Antibody variants against a nucleotidyltransferase domain-containing protein

The target is a nucleotidyltransferase domain-containing protein from Gammaproteobacteria, and the sequence here may be just one domain of it. The site is a patch of helices and loops, and the binder is an antibody Fv, the paired variable domains of a heavy and a light chain.

Target sequence: MDTQLQQISQWLATQPDIRLAVGFGSVAEGTAKPDSDIDIAVRAEQPLDAERKMALIEGIASLAGRTVDLVDLARIGEPLRGEVLRGQRLFGSDEDWAEQMLRHIYDNEDFVPYVRRLLAERRERWLR

Starting design: VH: QITLKESGPTLVKPTQTLTLTCTVSGFSVADRFIHWIRQPPGKALEWLGVIRTNGDKKYNAAFMSRLTITKDNSKNQVVLTMNNMDPVDTATYYCARITYTSPYFHYWGQGTLVTVSS VL: DIQMTQSPSSLSASVGDRVTITCKASQDIGKFVAWYQQKPGKAPKLLIYDASKRATGVPDRFSGSGYGTDFTFTISSLQPEDIATYFCQQTLQLPFTFGQGTKLEIK

Folding the sequences together gives this model.
Amino acid sequence: MDTQLQQISQWLATQPDIRLAVGFGSVAEGTAKPDSDIDIAVRAEQPLDAERKMALIEGIASLAGRTVDLVDLARIGEPLRGEVLRGQRLFGSDEDWAEQMLRHIYDNEDFVPYVRRLLAERRERWLR
Amino acid sequence: QITLKESGPTLVKPTQTLTLTCTVSGFSVADRFIHWIRQPPGKALEWLGVIRTNGDKKYNAAFMSRLTITKDNSKNQVVLTMNNMDPVDTATYYCARITYTSPYFHYWGQGTLVTVSS
Amino acid sequence: DIQMTQSPSSLSASVGDRVTITCKASQDIGKFVAWYQQKPGKAPKLLIYDASKRATGVPDRFSGSGYGTDFTFTISSLQPEDIATYFCQQTLQLPFTFGQGTKLEIK
């Protein structure tokens, strides 16, 4: 994990309302240039209002020394949720991560055939 | 009105287990993180740990081996358990809550002095 | 763990005086420091957060400054009701750590 990402993760973990934090984009992938943005996604207890979002951006930016793109997982859809889920989970429970995966599956038809197959295999097992 | 109140024994013998209960009103422990902090006489405050809304816990590594924090949402209570008490653990114990959006302690209980002595 | 070293440990001043208290972090903590007032027998009260921002309802005579490792808390004109112990906290990471405090007395 990048040193700046680690410090950002530690700071976000002190916040009273952040349940899940994810680093994504070029910094999380190790392909960032010196002036690349830091891409962070969070799931808070409530959707972030403008003041709370700006406070988090200010705090993260002061640690990173570069521009921050902060994403509120409560407010986004696809394809951005899919991009975030390919990133690095900084912290958060398996339950909170699974919530985002379920939203991704629900909103993305690429997962529907897999779910249907699992249900069909379970039905077939029951009939035996 | 938001209040937090610590209750439990004020005198504990060395090696015994301390159990303190934080009883909360004005908000639900299901909706807010609760921290435990202590202050030895004449010394700095020491952060002990936090229990989060989803039940996740984070403990100060210095106390981690003998510290347990639990909660009961239906009673609106958070419980601190500390094993193997020693005279150096004599302190005023607080339960506290940070503000909704900031890691600063805005709401504190009145504190309870726990003396560990033979 | 980040240590917060506070000075002085005690201070005596007259009403109307400017009072300055310092806090040093053992590592760079950016702006992430808070200052509290604690009166005898009472729980702490937040005065300053993010090094320089006053909490709601805190009088203008209380201020803070600093960045990195060195932080200053100032009372511009001491009032009788300001008798208390003052202490800093780093808010960068867990475990939260606190200065030992400065006991402020009116001479």

On the target, helices supply Q7, Q10, W11, A13, T14, R52, E58, G59, A61, S62 and L63 to the site, while loops supply Q15, P16, D17 and E45. Numbering runs sequentially along each chain and follows no antibody scheme. Every structure and every effect on binding described here is computed, and none is measured. Each design is built on, and compared with, the best one so far, called the working design.

1. Heavy-chain T99→N in CDR-H3 and light-chain F32→W in CDR-L1 together score about level with the starting design, which remains the working design. Either residue at heavy-chain 99 only grazes target P16. Light-chain F32 lies against target W11, G59 and L63, a largely nonpolar patch suited to a ring, and tryptophan keeps W11 and G59 but gives up L63. Elsewhere, heavy-chain D56 gains a hydrogen bond to the backbone of target S93, while light-chain K53 loses its salt bridge to target E58. Gains and losses may offset each other.

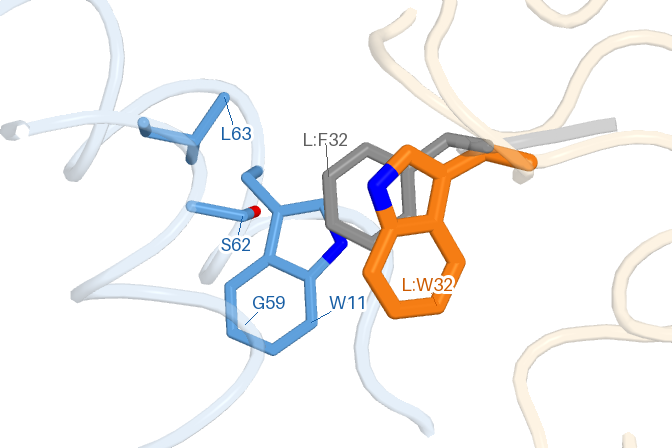
Light-chain F32→W, with the old side chain in gray, the new one in orange, and target W11, G59, S62 and L63 in blue. These views use one predicted model apiece and draw its polar contacts as dashes; the text goes by what most predictions agree on, which may be fewer bonds.

2. Light-chain K31→I, in CDR-L1, is predicted to diminish binding and is not kept. The lysine forms a salt bridge with target E58, which an uncharged isoleucine cannot do. Losing that pairing is a plausible cost, but the modelled placement of this variant is too uncertain to say what the isoleucine touches.

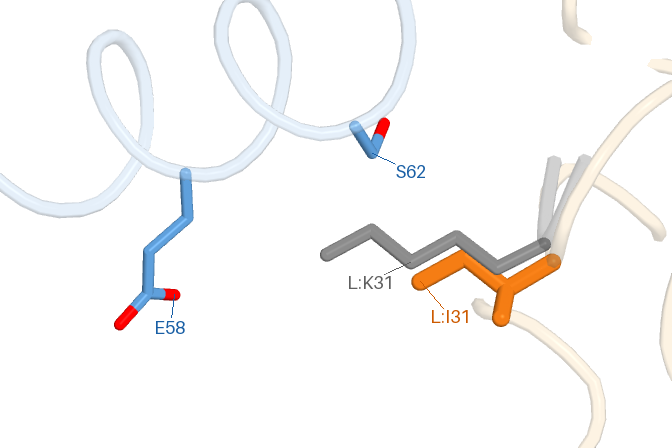
Light-chain K31→I, shown with target E58 and S62.

3. Heavy-chain F33→W in CDR-H1, combined with heavy-chain P103→S in CDR-H3, comes out ahead in the prediction. The phenylalanine rests on target P16, whereas the broader tryptophan ring covers target T14 as well. The proline presses against T14, but the serine only brushes target W11, T14 and Q15. Heavy-chain Y100 also settles against target D17 and E45. Hydrogen bonds from heavy-chain R52 to the target A13 backbone and from heavy-chain T53 to target E45 disappear, as does the salt bridge between light-chain K31 and target E58. This comparison cannot divide the credit between the mutations, and both enter the working design.

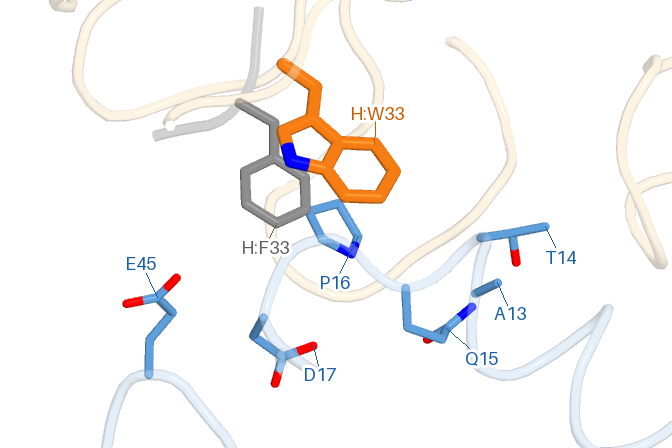
Heavy-chain F33→W, shown with target A13, T14, Q15, P16, D17 and E45.

4. Light-chain L92→Y, in CDR-L3, is computed to be roughly neutral, so the leucine stays. Leucine sits against target W11 and L63, and tyrosine keeps both while reaching target Q7 and Q10. The antibody also shifts on the target. Heavy-chain R52 gains a hydrogen bond to the backbone of target P16 and heavy-chain W33 trades target T14 for D17, while heavy-chain I98 and Y100 lose their hold on P16 and D17, respectively. The larger side chain seems to redistribute contact without improving the overall fit.

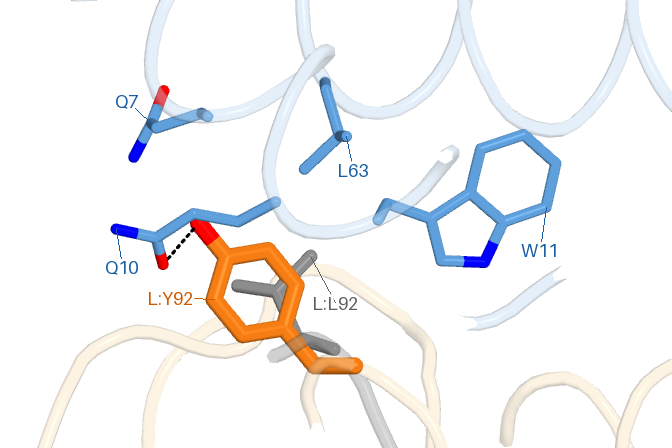
Light-chain L92→Y beside target Q7, Q10, W11 and L63.

5. With heavy-chain W33→Y and light-chain Q93→T, the prediction hardly moves, and neither mutation is carried forward. Tyrosine keeps a ring on target P16 and exchanges the contact with target T14 for a hydrogen bond to target E45. The hydrogen bonds from heavy-chain R52 and T53 return, although heavy-chain Y100 leaves E45. In CDR-L3, the glutamine lies along target Q10, which the shorter threonine only skims. Tyrosine may be a workable alternative at heavy-chain 33, but the paired mutations could mask each other.

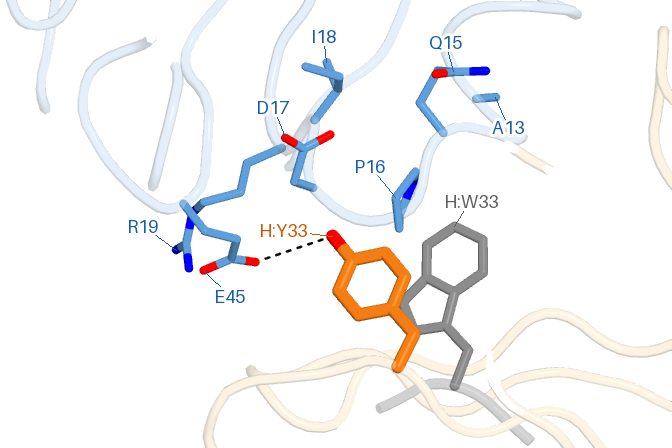
Heavy-chain W33→Y, with target residues including A13, P16, D17 and E45.

6. Heavy-chain T101→E, in CDR-H3, scores below the working design and is set aside. Both side chains lean on target R52, but glutamate forms no salt bridge with it, and heavy-chain Y100 loses contact with target E45. The acidic target residues D17 and E51 are nearby, so a negative charge here may meet more repulsion than the arginine can offset.

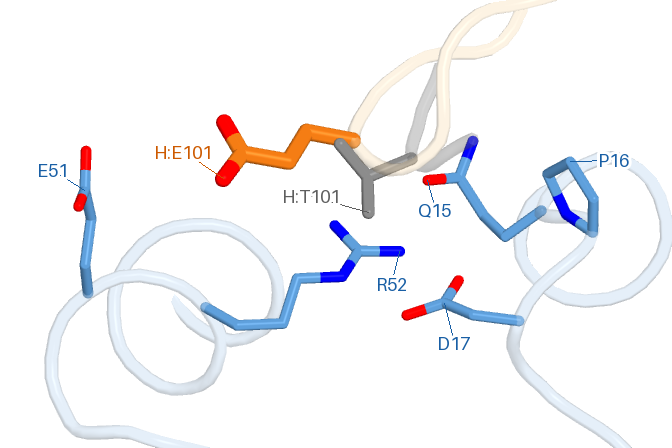
Heavy-chain T101→E among target Q15, P16, D17, E51 and R52.

7. Light-chain K31→I, now made alongside heavy-chain W33 and S103, is predicted to boost binding greatly and joins the working design. In this background the lysine hardly reaches target E58. Isoleucine fits against target E58 and S62, and its backbone forms a hydrogen bond to S62. Light-chain K53 makes a salt bridge with E58, heavy-chain Y100 gains a backbone-to-backbone hydrogen bond with target D17, and heavy-chain T101 also meets D17. The likely difference from design 2 is that the lysine no longer has a salt bridge to lose. The same mutation can have opposite outcomes depending on the rest of the binder.

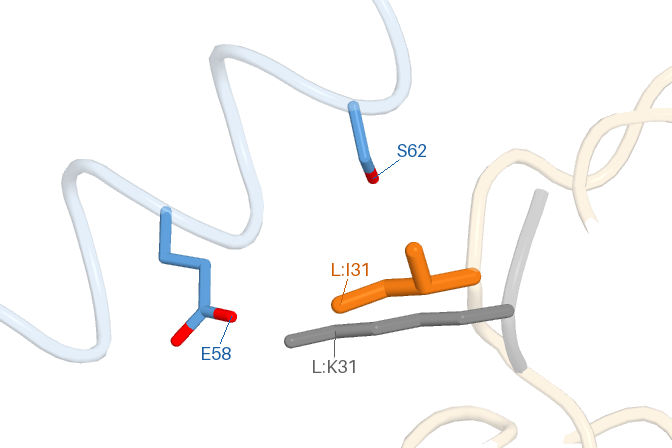
Light-chain K31→I beside target E58 and S62.

8. Heavy-chain S103→P, a return to the starting residue, is computed to be strongly unfavorable, and the serine is retained. Proline sits more firmly on target T14 than serine does, yet the backbone hydrogen bond between heavy-chain Y100 and target D17 is lost. Because proline restricts the backbone, it may keep CDR-H3 from adopting a shape that suits the target loop. This design isolates one mutation from design 3 and shows that the serine matters, at least in the present background.

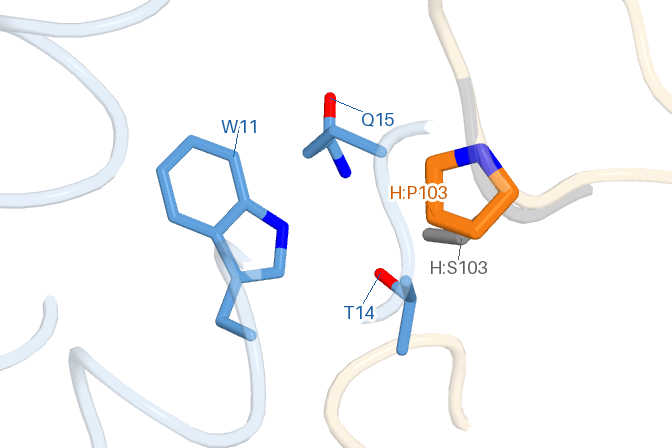
Heavy-chain S103→P, shown with target W11, T14 and Q15.

9. Heavy-chain T101→W comes out about even in the prediction and is not adopted. Threonine contacts target D17 and R52 and bonds to that arginine through its backbone, while tryptophan lies against target E51 and R52. Heavy-chain Y100 loses its contact with target E45 and its backbone bond to D17. The position evidently has room for bulk, which supports charge as the problem in design 6. The D17 bond also goes at little net cost here, so its loss alone probably does not explain design 8.

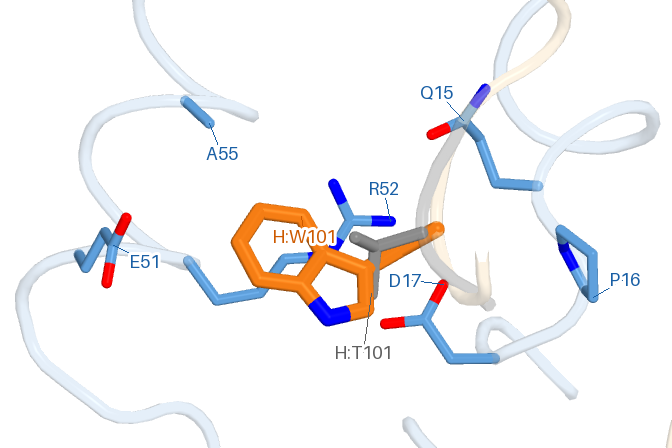
Heavy-chain T101→W, with target residues including D17, E51, R52 and A55.

10. Light-chain L94→F, in CDR-L3, scores above the working design and is carried forward. Leucine only just reaches target T14, whereas phenylalanine rests against it, with no other change in contacts. The larger ring probably fills space beside the threonine, whose methyl group offers a small nonpolar surface.

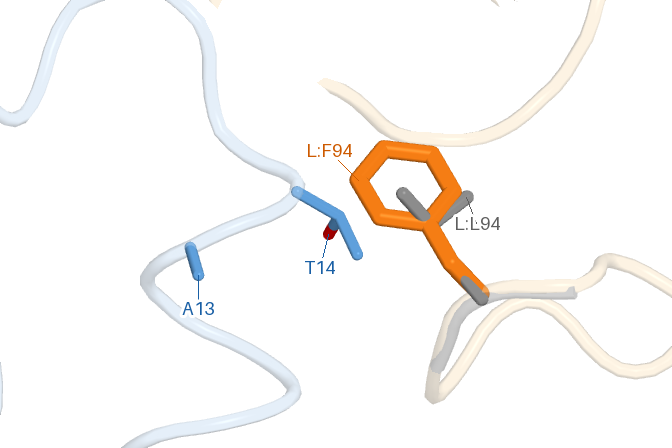
Light-chain L94→F beside target A13 and T14.

11. Heavy-chain Y104→V, in CDR-H3, leaves predicted binding about the same, and the tyrosine stays. Neither residue touches the target consistently, so the contact changes are indirect. Heavy-chain S103 gains hydrogen bonds to target T14 and Q15, and heavy-chain W33 reaches Q15. Meanwhile, heavy-chain Y100 loses its bond to target D17 and its contact with target E45, and heavy-chain T101 leaves D17. These changes appear to balance.

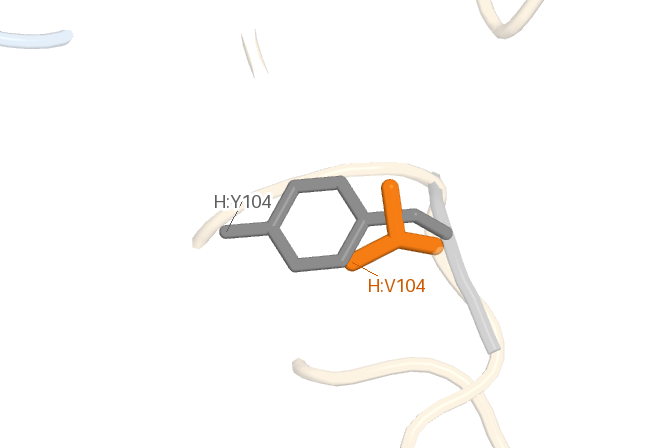
Heavy-chain Y104→V, with no target residue near enough to be drawn.

12. Heavy-chain W33→M comes out far behind in the prediction, so the working design keeps tryptophan. Methionine still meets target P16 but no longer covers target T14. Heavy-chain R52 regains its bond to the target A13 backbone, but the bonds from heavy-chain Y100 to target D17 and from light-chain I31 to target S62 are lost. Since tyrosine also gives up T14 in design 5 without an overall penalty, the likelier issue is that a flexible side chain cannot replace a flat aromatic ring against P16.

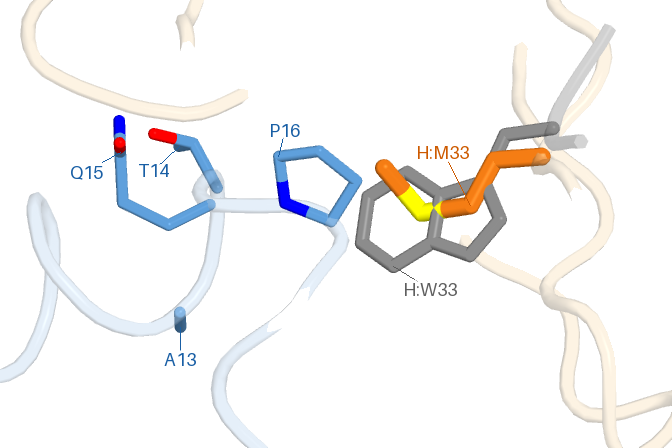
Heavy-chain W33→M, shown with target A13, T14, Q15 and P16.

13. Light-chain G30→R, in CDR-L1, is predicted to diminish binding sharply and is dropped. Glycine makes only glancing contact with target S62 and L63, while arginine lies against both and hydrogen-bonds to their backbones. Its neighbors lose out, however: light-chain D28 loses its backbone bond to target Q7, and light-chain I31 loses both its contact with target E58 and its bond to S62. Glycine's small size or backbone freedom may be what lets this loop seat closely.

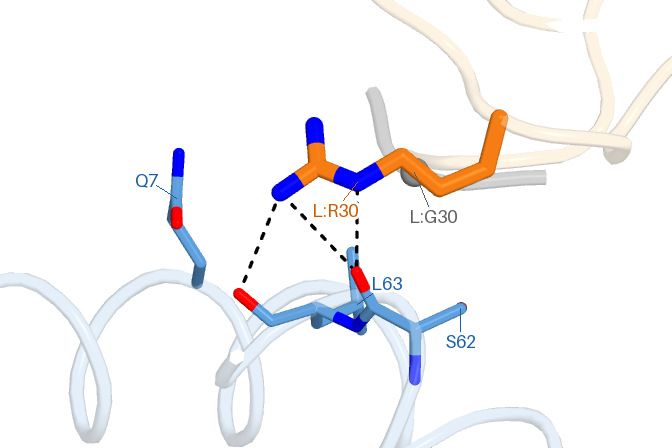
Light-chain G30→R beside target Q7, S62 and L63.

14. Heavy-chain T99→S scores on a par with the working design, which stays as it is. Both small hydroxyl-bearing residues merely graze target P16, and no other contact changes. Threonine's extra methyl group seems to contribute little.

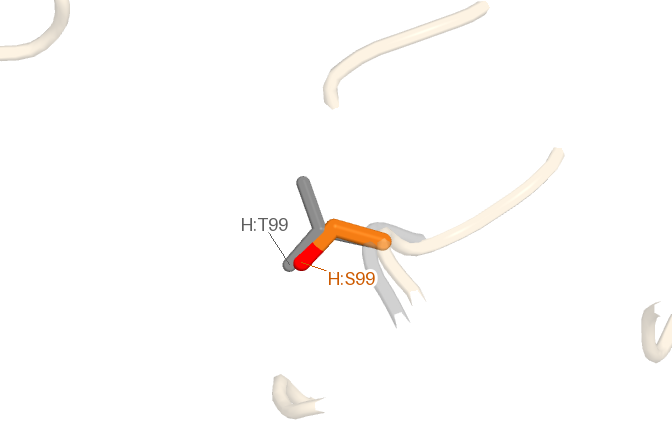
Heavy-chain T99→S, with no target residue close enough to appear.

15. Heavy-chain S102→N in CDR-H3, paired with light-chain F32→L, is computed to make little difference, and neither is kept. Like the serine, asparagine lightly touches target T14, Q15 and P16, and it also brushes target R52. Leucine preserves the phenylalanine's contacts with target W11 and L63 but misses G59. New hydrogen bonds link heavy-chain S103 to target Q15 and the light-chain L92 backbone to that of W11, while heavy-chain Y100 loses its bond to target D17. Together with design 1, this suggests that light-chain 32 accepts several sizable hydrophobic residues, although neither replacement is tested alone.

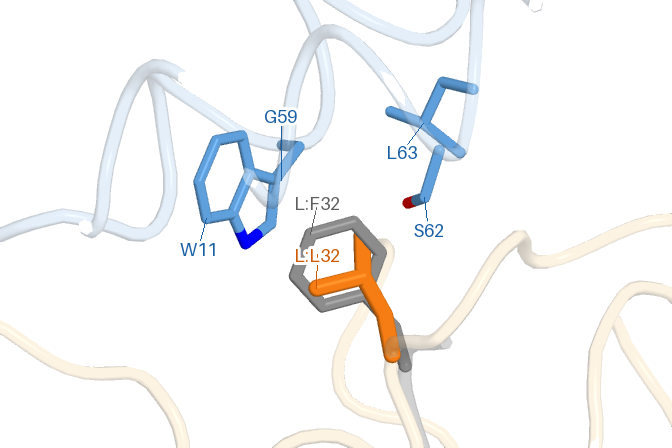
Light-chain F32→L among target W11, G59, S62 and L63.

The best of the series is design 10, which carries heavy-chain F33→W and P103→S with light-chain K31→I and L94→F. It scores far above the starting design, and its interface is predicted with confidence.

Final design: VH: QITLKESGPTLVKPTQTLTLTCTVSGFSVADRWIHWIRQPPGKALEWLGVIRTNGDKKYNAAFMSRLTITKDNSKNQVVLTMNNMDPVDTATYYCARITYTSSYFHYWGQGTLVTVSS VL: DIQMTQSPSSLSASVGDRVTITCKASQDIGIFVAWYQQKPGKAPKLLIYDASKRATGVPDRFSGSGYGTDFTFTISSLQPEDIATYFCQQTLQFPFTFGQGTKLEIK

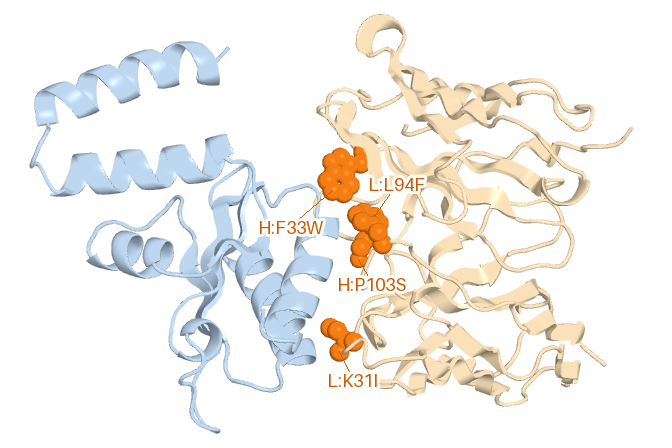
The whole final complex, with the target in pale blue, the binder in pale orange, and side chains that differ from the start as orange spheres.

Around target T14 and P16, the predictions favor aromatic rings: tryptophan, or possibly tyrosine, at heavy-chain 33 and phenylalanine at light-chain 94, alongside heavy-chain I98 and light-chain F96. They favor serine at heavy-chain 103, probably because it lets CDR-H3 lay heavy-chain Y100 and T101 across target D17, E45 and R52. Heavy-chain 99 and 104 appear to matter less.

On the helical surface, the predictions favor hydrophobic side chains at light-chain 32 and 92 against target W11 and L63. They also favor isoleucine at light-chain 31 against target E58 and S62, once heavy-chain W33 and S103 are in place. Polar contacts border this patch, with light-chain K53 pairing with target E58, and light-chain D28 and framework Y67 hydrogen-bonding to target Q7 and S62, respectively.

The choices to avoid, by these predictions, are methionine at heavy-chain 33, glutamate at heavy-chain 101, proline at heavy-chain 103 and arginine in place of light-chain G30. The proline and arginine both add contact at their own positions and still score far lower, so a side chain is best judged by what happens across the whole interface.